Mutations in an antibody Fv modelled against SRP19

The target is the signal recognition particle 19 kDa protein of Methanococcoides burtonii.

Target sequence: MREKGKLVIWPANLDKSRSRKGGRIISRKSSLEAPLLRELTAAAEKLNLNPEVEADKKYPRTWWESSGRILVDNNEAKTMVARKIAKTIKEARGG

Starting Fv, with its heavy chain (HC) and light chain (LC) each numbered sequentially: VH: EVTLKESGPALVKPTQTLTLTCTFSGFSVSKYVFVAGWIRQPPGKALEWLANININDEKAYNPSLKNRLTISKDTSKNQVVLTMTNMDPVDTATYYCARGNGLGLNVWGQGTMVTVSS VL: DIQMTQSPSSLSASVGDRVTITCLASEDIEYFLAWYQQKPGKAPKLLIYAARPLESGVPSRFSGSGSGTDYTLTISSLQPEDFATYYCQQLYTKLYTFGGGTKVEIK

Structure prediction before any mutation:
Amino acid sequence: MREKGKLVIWPANLDKSRSRKGGRIISRKSSLEAPLLRELTAAAEKLNLNPEVEADKKYPRTWWESSGRILVDNNEAKTMVARKIAKTIKEARGG
Amino acid sequence: EVTLKESGPALVKPTQTLTLTCTFSGFSVSKYVFVAGWIRQPPGKALEWLANININDEKAYNPSLKNRLTISKDTSKNQVVLTMTNMDPVDTATYYCARGNGLGLNVWGQGTMVTVSS
Amino acid sequence: DIQMTQSPSSLSASVGDRVTITCLASEDIEYFLAWYQQKPGKAPKLLIYAARPLESGVPSRFSGSGSGTDYTLTISSLQPEDFATYYCQQLYTKLYTFGGGTKVEIK
């Protein structure tokens, strides 16, 4: 999904616990347990993807939960960007 | 390029309310700021975190100061505002605003020195 | 409240020395820890976020390690421009607590 000329990435896109029908767009091996919005944001910043953060205003949450999405630069296919973000988060978690 | 600039009075009398404004340039506070915060540093002393506000407008305050602090966003002016009541000379410090992605505060303002004295 | 205990509070070292600064959290903060450098009269500068990754533009002589409650900032070969005060910060909770700082003086 693209919006404002940018790629839309949801935490669910990288979530190992979700089916493809449930929003995952990369393999479970490439995915993460419980990815957080702040983790996606930090990874996108490290990858120079100029992330814009969009929170779900309809459902207020603790800010470490996986609510919301990021919009990132559209430089390559969404699945490739998602894999890079997931890899970057894995490196930060286990590094 | 993203920059933050603190503005507010350099001198405040005891008991007065301090209002500080952090203005974002090159960044929309509504789009690019997962979290913004205020930090102070008394001369020669350690950094002390004061308050945070996140993209969802959720707020957190230093418990030792919680009854004195209010943080808010003004998206129309691209600003984050801190109000601190009942100022005392011990509150003399450099006040910084900063923003981050929840894993670190990666852009800081230059800081503004606030002196509290008669 | 999570308390951050930073040690040493100060140290003196020579150019080329390996410098190690430790930060202990009162609770498990997983990897939600950042390191900052602050030179006199300047705002702090982020060096390391999420315990290990270097912020853009930070020299590779800086490294972060640790997990749980114990975290370390290492400067593998101290340079004259590394004279500064270093702070750790936990970002695990909403209350972004700083450590007390470590002043690094060049002999």

However plausible they seem, the structures and binding effects described here are computed predictions, not measurements.

1. With HC K31N, in CDR-H1, the binder is predicted to end up binding worse than the starting design. The lysine rests against target E52 and forms a backbone-to-backbone hydrogen bond with target V53, although it lies near the like charge of target K4. Asparagine would remove that repulsion, but the variant cannot be placed reliably on the target, so the cause of the loss is uncertain. The starting design remains the current lead.

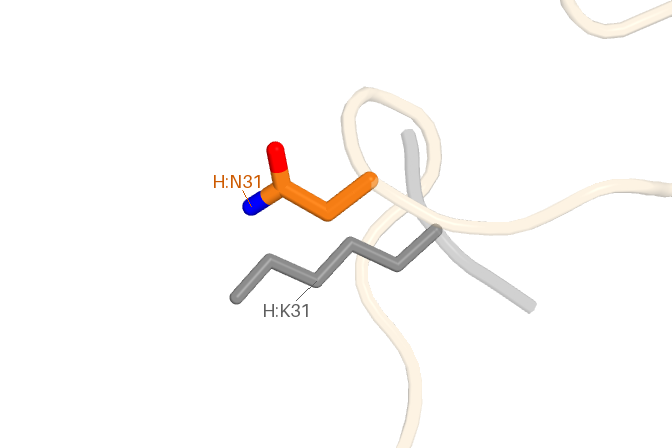
Close-up of HC K31N, with the old binder laid onto the new pose and no target residue near enough to draw; throughout the close-ups, the old side chain is gray, the new one orange and target residues blue. Only one of the repeated predictions is pictured each time, with dashes for its possible hydrogen bonds; the discussion ignores those that don't recur across predictions.

2. LC P53M, when placed in the current lead, brings a large favorable shift in predicted binding. Proline at this CDR-L2 position touches target A92, whereas methionine covers target E91 as well, and the neighboring LC R52 gains a hydrogen bond to the backbone of target A92. The longer side chain and the release of proline's backbone constraint may both contribute. The mutation is carried forward.

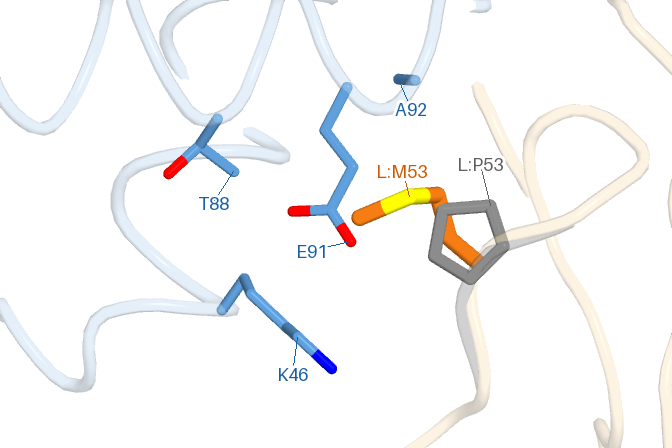
LC P53M, shown with target K46, T88, E91 and A92.

3. Computed binding strength for the HC F34L variant is lower than for the current lead. The CDR-H1 phenylalanine lies against target L37 and R38; leucine keeps R38 but trades L37 for target W64. LC Y96 also meets W64, while HC N106 loses its hydrogen bond to target E45. Giving up hydrophobic packing on L37 is a plausible cost, and phenylalanine is retained.

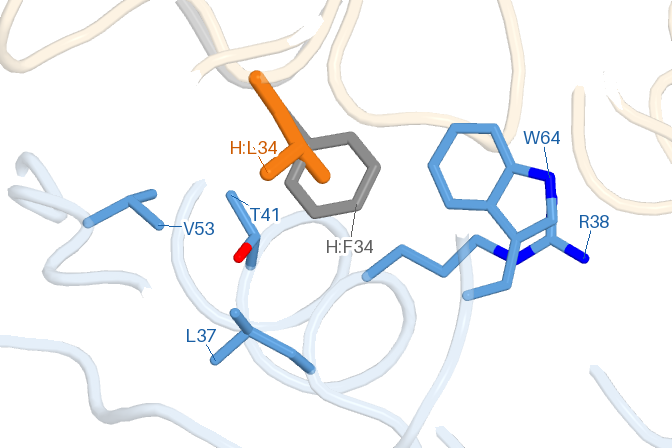
HC F34L among target L37, R38, T41, V53 and W64.

4. The HC R99W form of the binder is expected to grip the target far less tightly. This CDR-H3 arginine forms a salt bridge with target E45, which a bulky, uncharged tryptophan cannot reproduce. The charge pair probably matters, although the variant has no dependable pose in which to examine the change. Arginine stays.

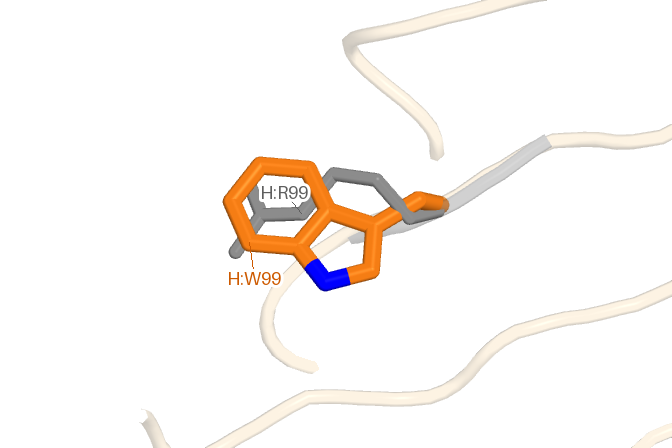
HC R99W, with the old binder superimposed on the new pose and no target residue close enough to show.

5. As for LC R52F, in CDR-L2, the binder ends up with far worse predicted binding. Arginine donates a hydrogen bond to the backbone of target A92 and leans on target G94. A phenylalanine side chain has no donor, and its rigid ring may be hard to accommodate here. The variant's placement is too uncertain to separate these effects, and the mutation is dropped.

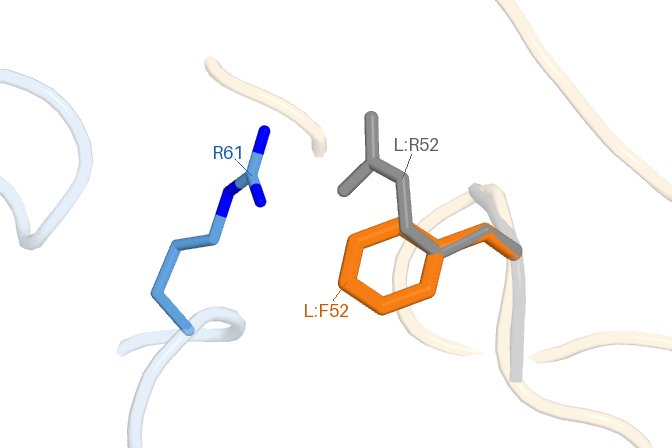
LC R52F and target R61, with the old binder laid onto the new pose.

6. HC F34I, introduced into the current lead, leaves modelled binding about where it was. Isoleucine gives up target R38 but keeps L37 and adds T41 and V53. Elsewhere, HC V35 meets target W64 and HC E58 hydrogen-bonds to target W63. The bond from HC N106 to target E45 disappears, as it does with leucine, so that loss alone is unlikely to explain trial 3. Keeping L37, or gaining the new contacts, may distinguish the two isomers. The current lead is unchanged.

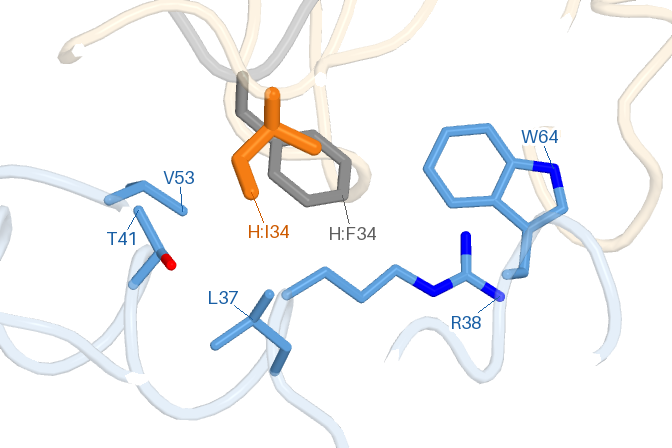
HC F34I, shown with target L37, R38, T41, V53 and W64.

7. Predicted binding strength for the HC G102Y variant is far lower than for the current lead. This CDR-H3 glycine hydrogen-bonds through its backbone to target R38. Glycine fits tight spaces and permits unusual backbone angles, so tyrosine may crowd the site or distort the loop. No trustworthy pose is available to confirm either explanation, and glycine is kept.

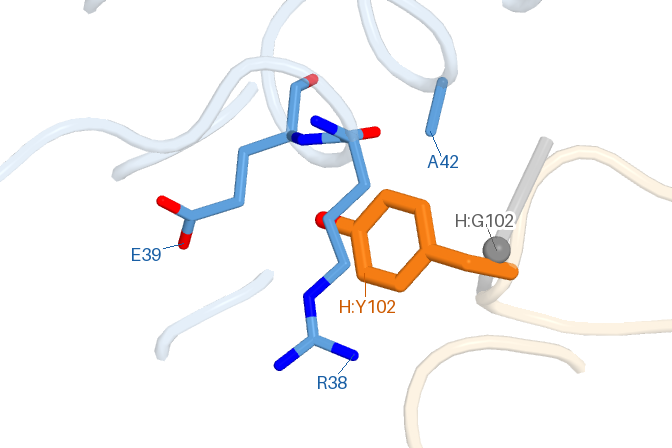
HC G102Y beside target R38, E39 and A42.

8. The HC N54F form of the binder is predicted to grip the target more tightly. Asparagine at this CDR-H2 position makes no lasting contact, whereas phenylalanine settles against target W63 and W64. An aromatic ring suits the broad faces of tryptophans, and burying them probably supplies the gain. In addition, HC N56 touches target W63, HC E58 hydrogen-bonds to it, and LC M53 reaches target K46. The mutation joins LC P53M in the current lead.

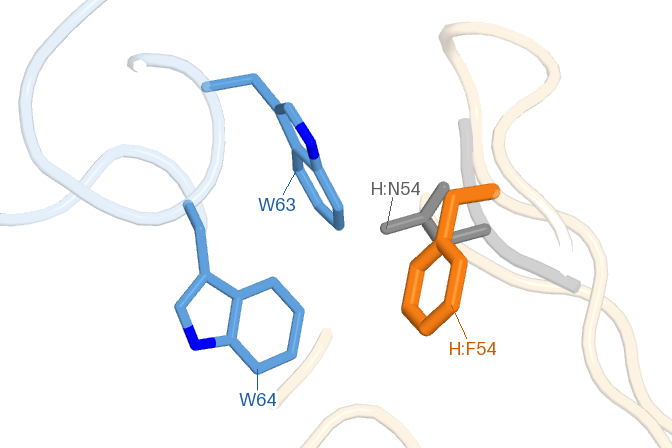
HC N54F with target W63 and W64.

9. As for HC Y32H, in CDR-H1, the binder ends up with slightly better computed binding. Tyrosine contacts target P51 and E52 and hydrogen-bonds to the latter, while the smaller histidine keeps only the packing against E52. The contacts do not explain this small gain. The mutation is carried forward with HC N54F and LC P53M.

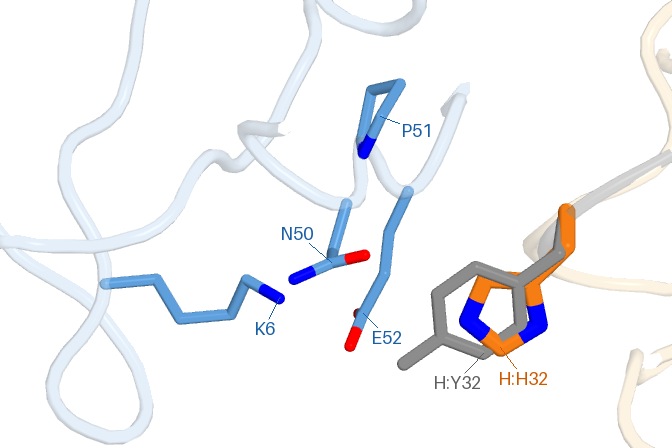
HC Y32H, shown with target K6, N50, P51 and E52.

10. HC N56V, when placed in the current lead, leaves predicted binding essentially unchanged. The CDR-H2 asparagine only grazes target A55, and valine makes fuller nonpolar contact with it. The backbone of LC L54 gains a hydrogen bond to target K46, but HC F54 comes away from target W64. These changes may offset one another, and the mutation is not kept.

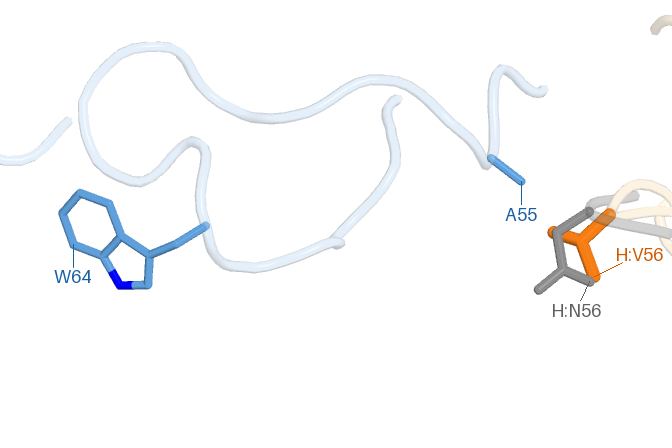
HC N56V near target A55 and W64.

11. Modelled binding strength for the LC Y31E variant seems level with the current lead. The CDR-L1 tyrosine hydrogen-bonds to target E39 and lies against target A92 and R93. Glutamate merely brushes R93, forming no salt bridge despite the opposite charge, and HC F54 again loses target W64. The tyrosine's contacts thus appear less important than they look, but with no gain from replacing it, tyrosine stays.

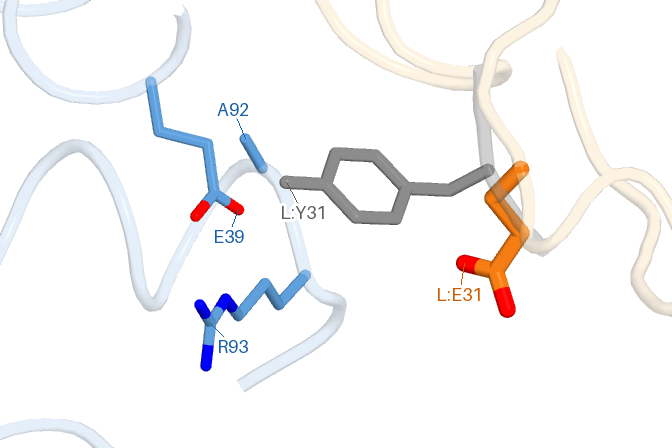
LC Y31E with target E39, A92 and R93.

12. The LC F32D form of the binder is expected to hold the target far less tightly. Phenylalanine, also in CDR-L1, covers target L36 and R38, and aspartate replaces this packing with a salt bridge to R38. The charge pair apparently cannot repay the loss of the ring and the cost of stripping water from a carboxylate. Elsewhere, HC F54, HC N101 and LC Y31 lose contacts with target W64, T41 and E39, respectively, though new ones form at target V53 and K46. The mutation is rejected.

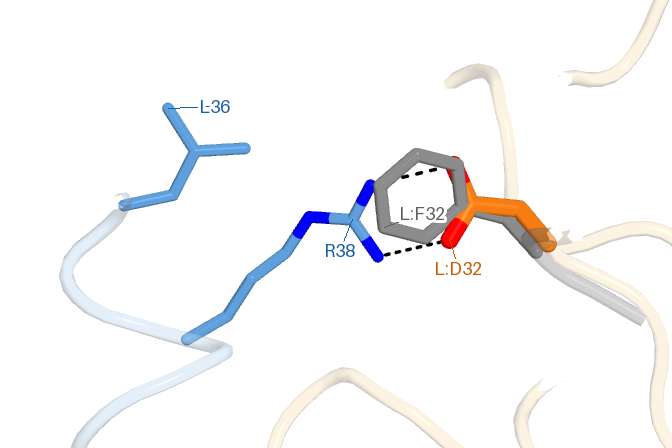
LC F32D beside target L36 and R38.

13. With HC L103I, in CDR-H3, the binder is predicted to bind about as well as before. Both side chains sit against target R38 and A42, and no other contact changes. The site seems to accept either branching pattern in a hydrophobic residue of this size. Leucine remains in the current lead.

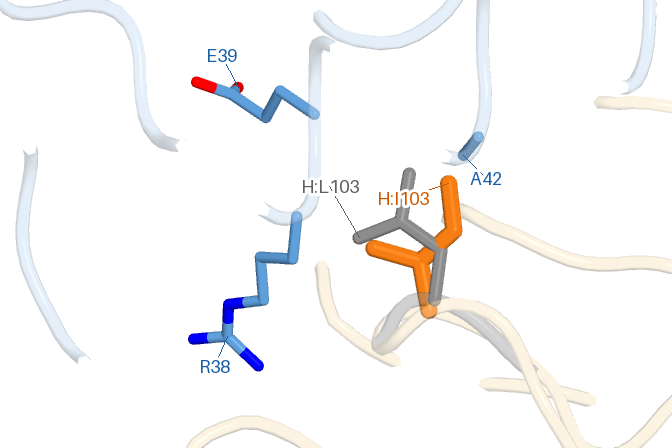
HC L103I, shown with target R38, E39 and A42.

14. HC F34E, introduced into the current lead, shifts computed binding unfavorably. The phenylalanine now packs against target L37, R38 and W64, whereas glutamate only skims R38, T41 and V53. HC K31, F54 and L103 also lose packing, although the LC gains some contacts. A charged group probably suits this largely nonpolar patch poorly. Like leucine, and unlike the tolerated isoleucine, glutamate loses target L37. Phenylalanine stays.

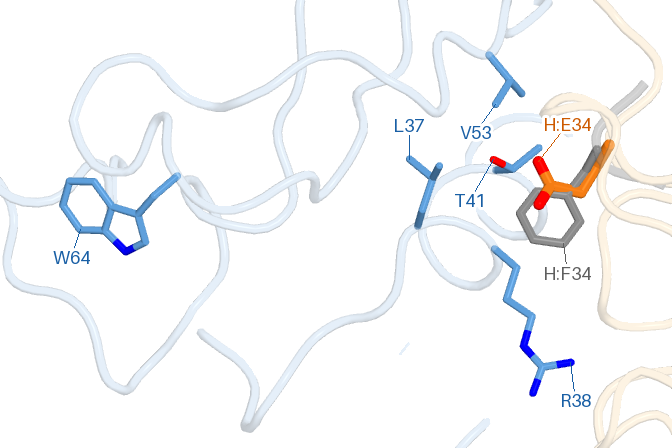
HC F34E among target L37, R38, T41, V53 and W64.

15. Predicted binding strength for the LC Y49Q variant is lower than for the current lead. This framework tyrosine lightly touches target A42 and K46, and glutamine retains only faint contact with A42. Farther away, HC F34 loses target L37 and HC F54 loses target W64. The slight direct contacts hardly explain the result, so the ring may help to position the binding loops. It is retained.

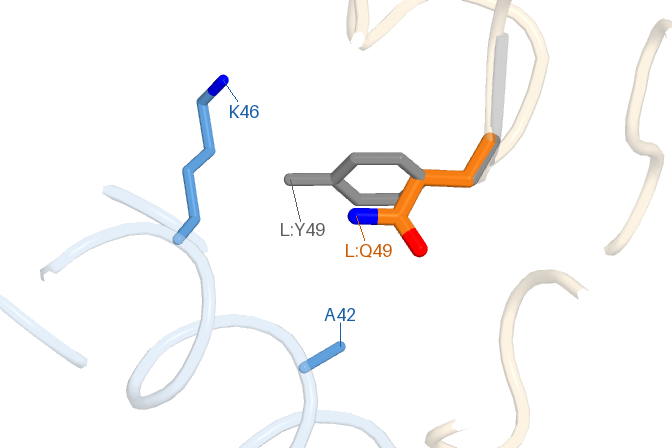
LC Y49Q near target A42 and K46.

16. The LC M53L form of the binder grips the target less tightly in the prediction. Methionine spans target K46, E91 and A92, but the shorter, branched leucine misses K46. Although LC Y92 gains a backbone hydrogen bond to target W64, CDR-H3 loosens: HC N101 loses target T41, and HC G102 and L103 lose target R38. Methionine's reach and flexibility may let both chains seat together, and it is kept.

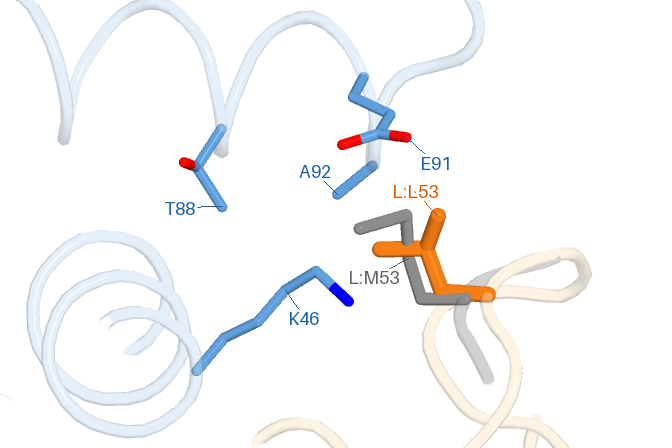
LC M53L with target K46, T88, E91 and A92.

17. As for LC R52S, the binder ends up with slightly worse predicted binding. Serine gives up arginine's hydrogen bond to target A92 and its packing on target G94, making only glancing contact with E91 and A92. New HC contacts with target Y59, W64 and E65 may partly compensate. Since serine costs much less than phenylalanine does in trial 5, that larger penalty probably reflects more than the missing hydrogen bond. Arginine stays.

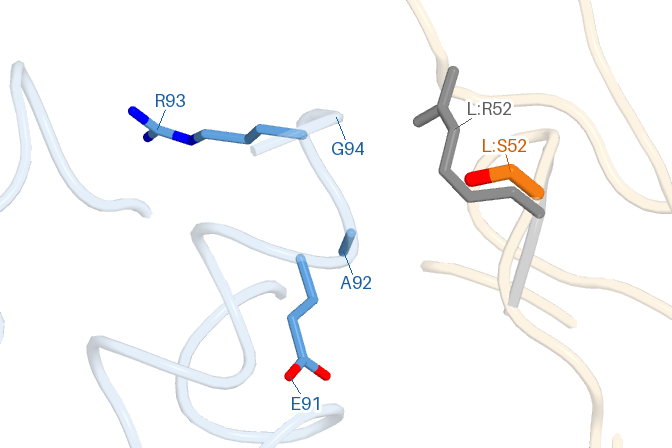
LC R52S, shown with target E91, A92, R93 and G94.

The best design in the series carries HC Y32H/N54F and LC P53M. It is predicted to bind far better than the start, and its interface is modelled with confidence.

Final sequence: VH: EVTLKESGPALVKPTQTLTLTCTFSGFSVSKHVFVAGWIRQPPGKALEWLANIFINDEKAYNPSLKNRLTISKDTSKNQVVLTMTNMDPVDTATYYCARGNGLGLNVWGQGTMVTVSS VL: DIQMTQSPSSLSASVGDRVTITCLASEDIEYFLAWYQQKPGKAPKLLIYAARMLESGVPSRFSGSGSGTDYTLTISSLQPEDFATYYCQQLYTKLYTFGGGTKVEIK

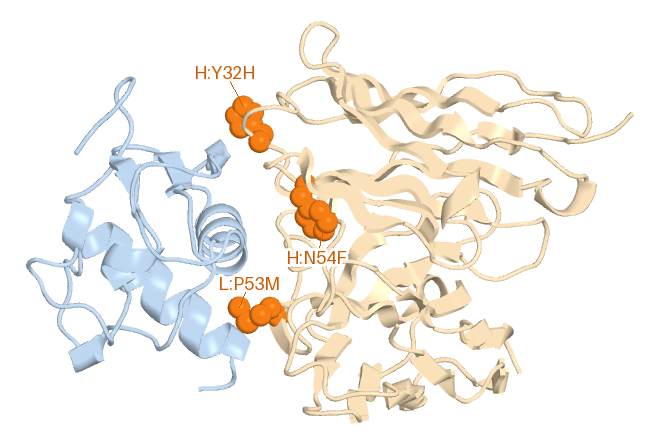
The whole final complex, with the target pale blue, the binder pale orange and the side chains that differ from the start as orange spheres.

The predictions favor a binder that surrounds target L36, L37 and R38 with nonpolar side chains: an aromatic ring at LC 32, leucine or isoleucine at HC 103, and phenylalanine or isoleucine at HC 34, where reaching L37 appears important. In CDR-H3, they favor glycine at HC 102, with its backbone bonded to target R38, and arginine at HC 99, paired with target E45.

Around this center, they favor methionine at LC 53 against target K46, E91 and A92, arginine at LC 52 for the backbone of A92, and phenylalanine at HC 54 against target W64. Tyrosine is preferred at LC 49, and histidine has a slight edge at HC 32, while LC 31 and HC 56 tolerate the alternatives tried. The changes to avoid, on these predictions, are acidic residues at LC 32 or HC 34, leucine at HC 34 or LC 53, asparagine at HC 31, and bulky aromatic rings at HC 99, HC 102 or LC 52.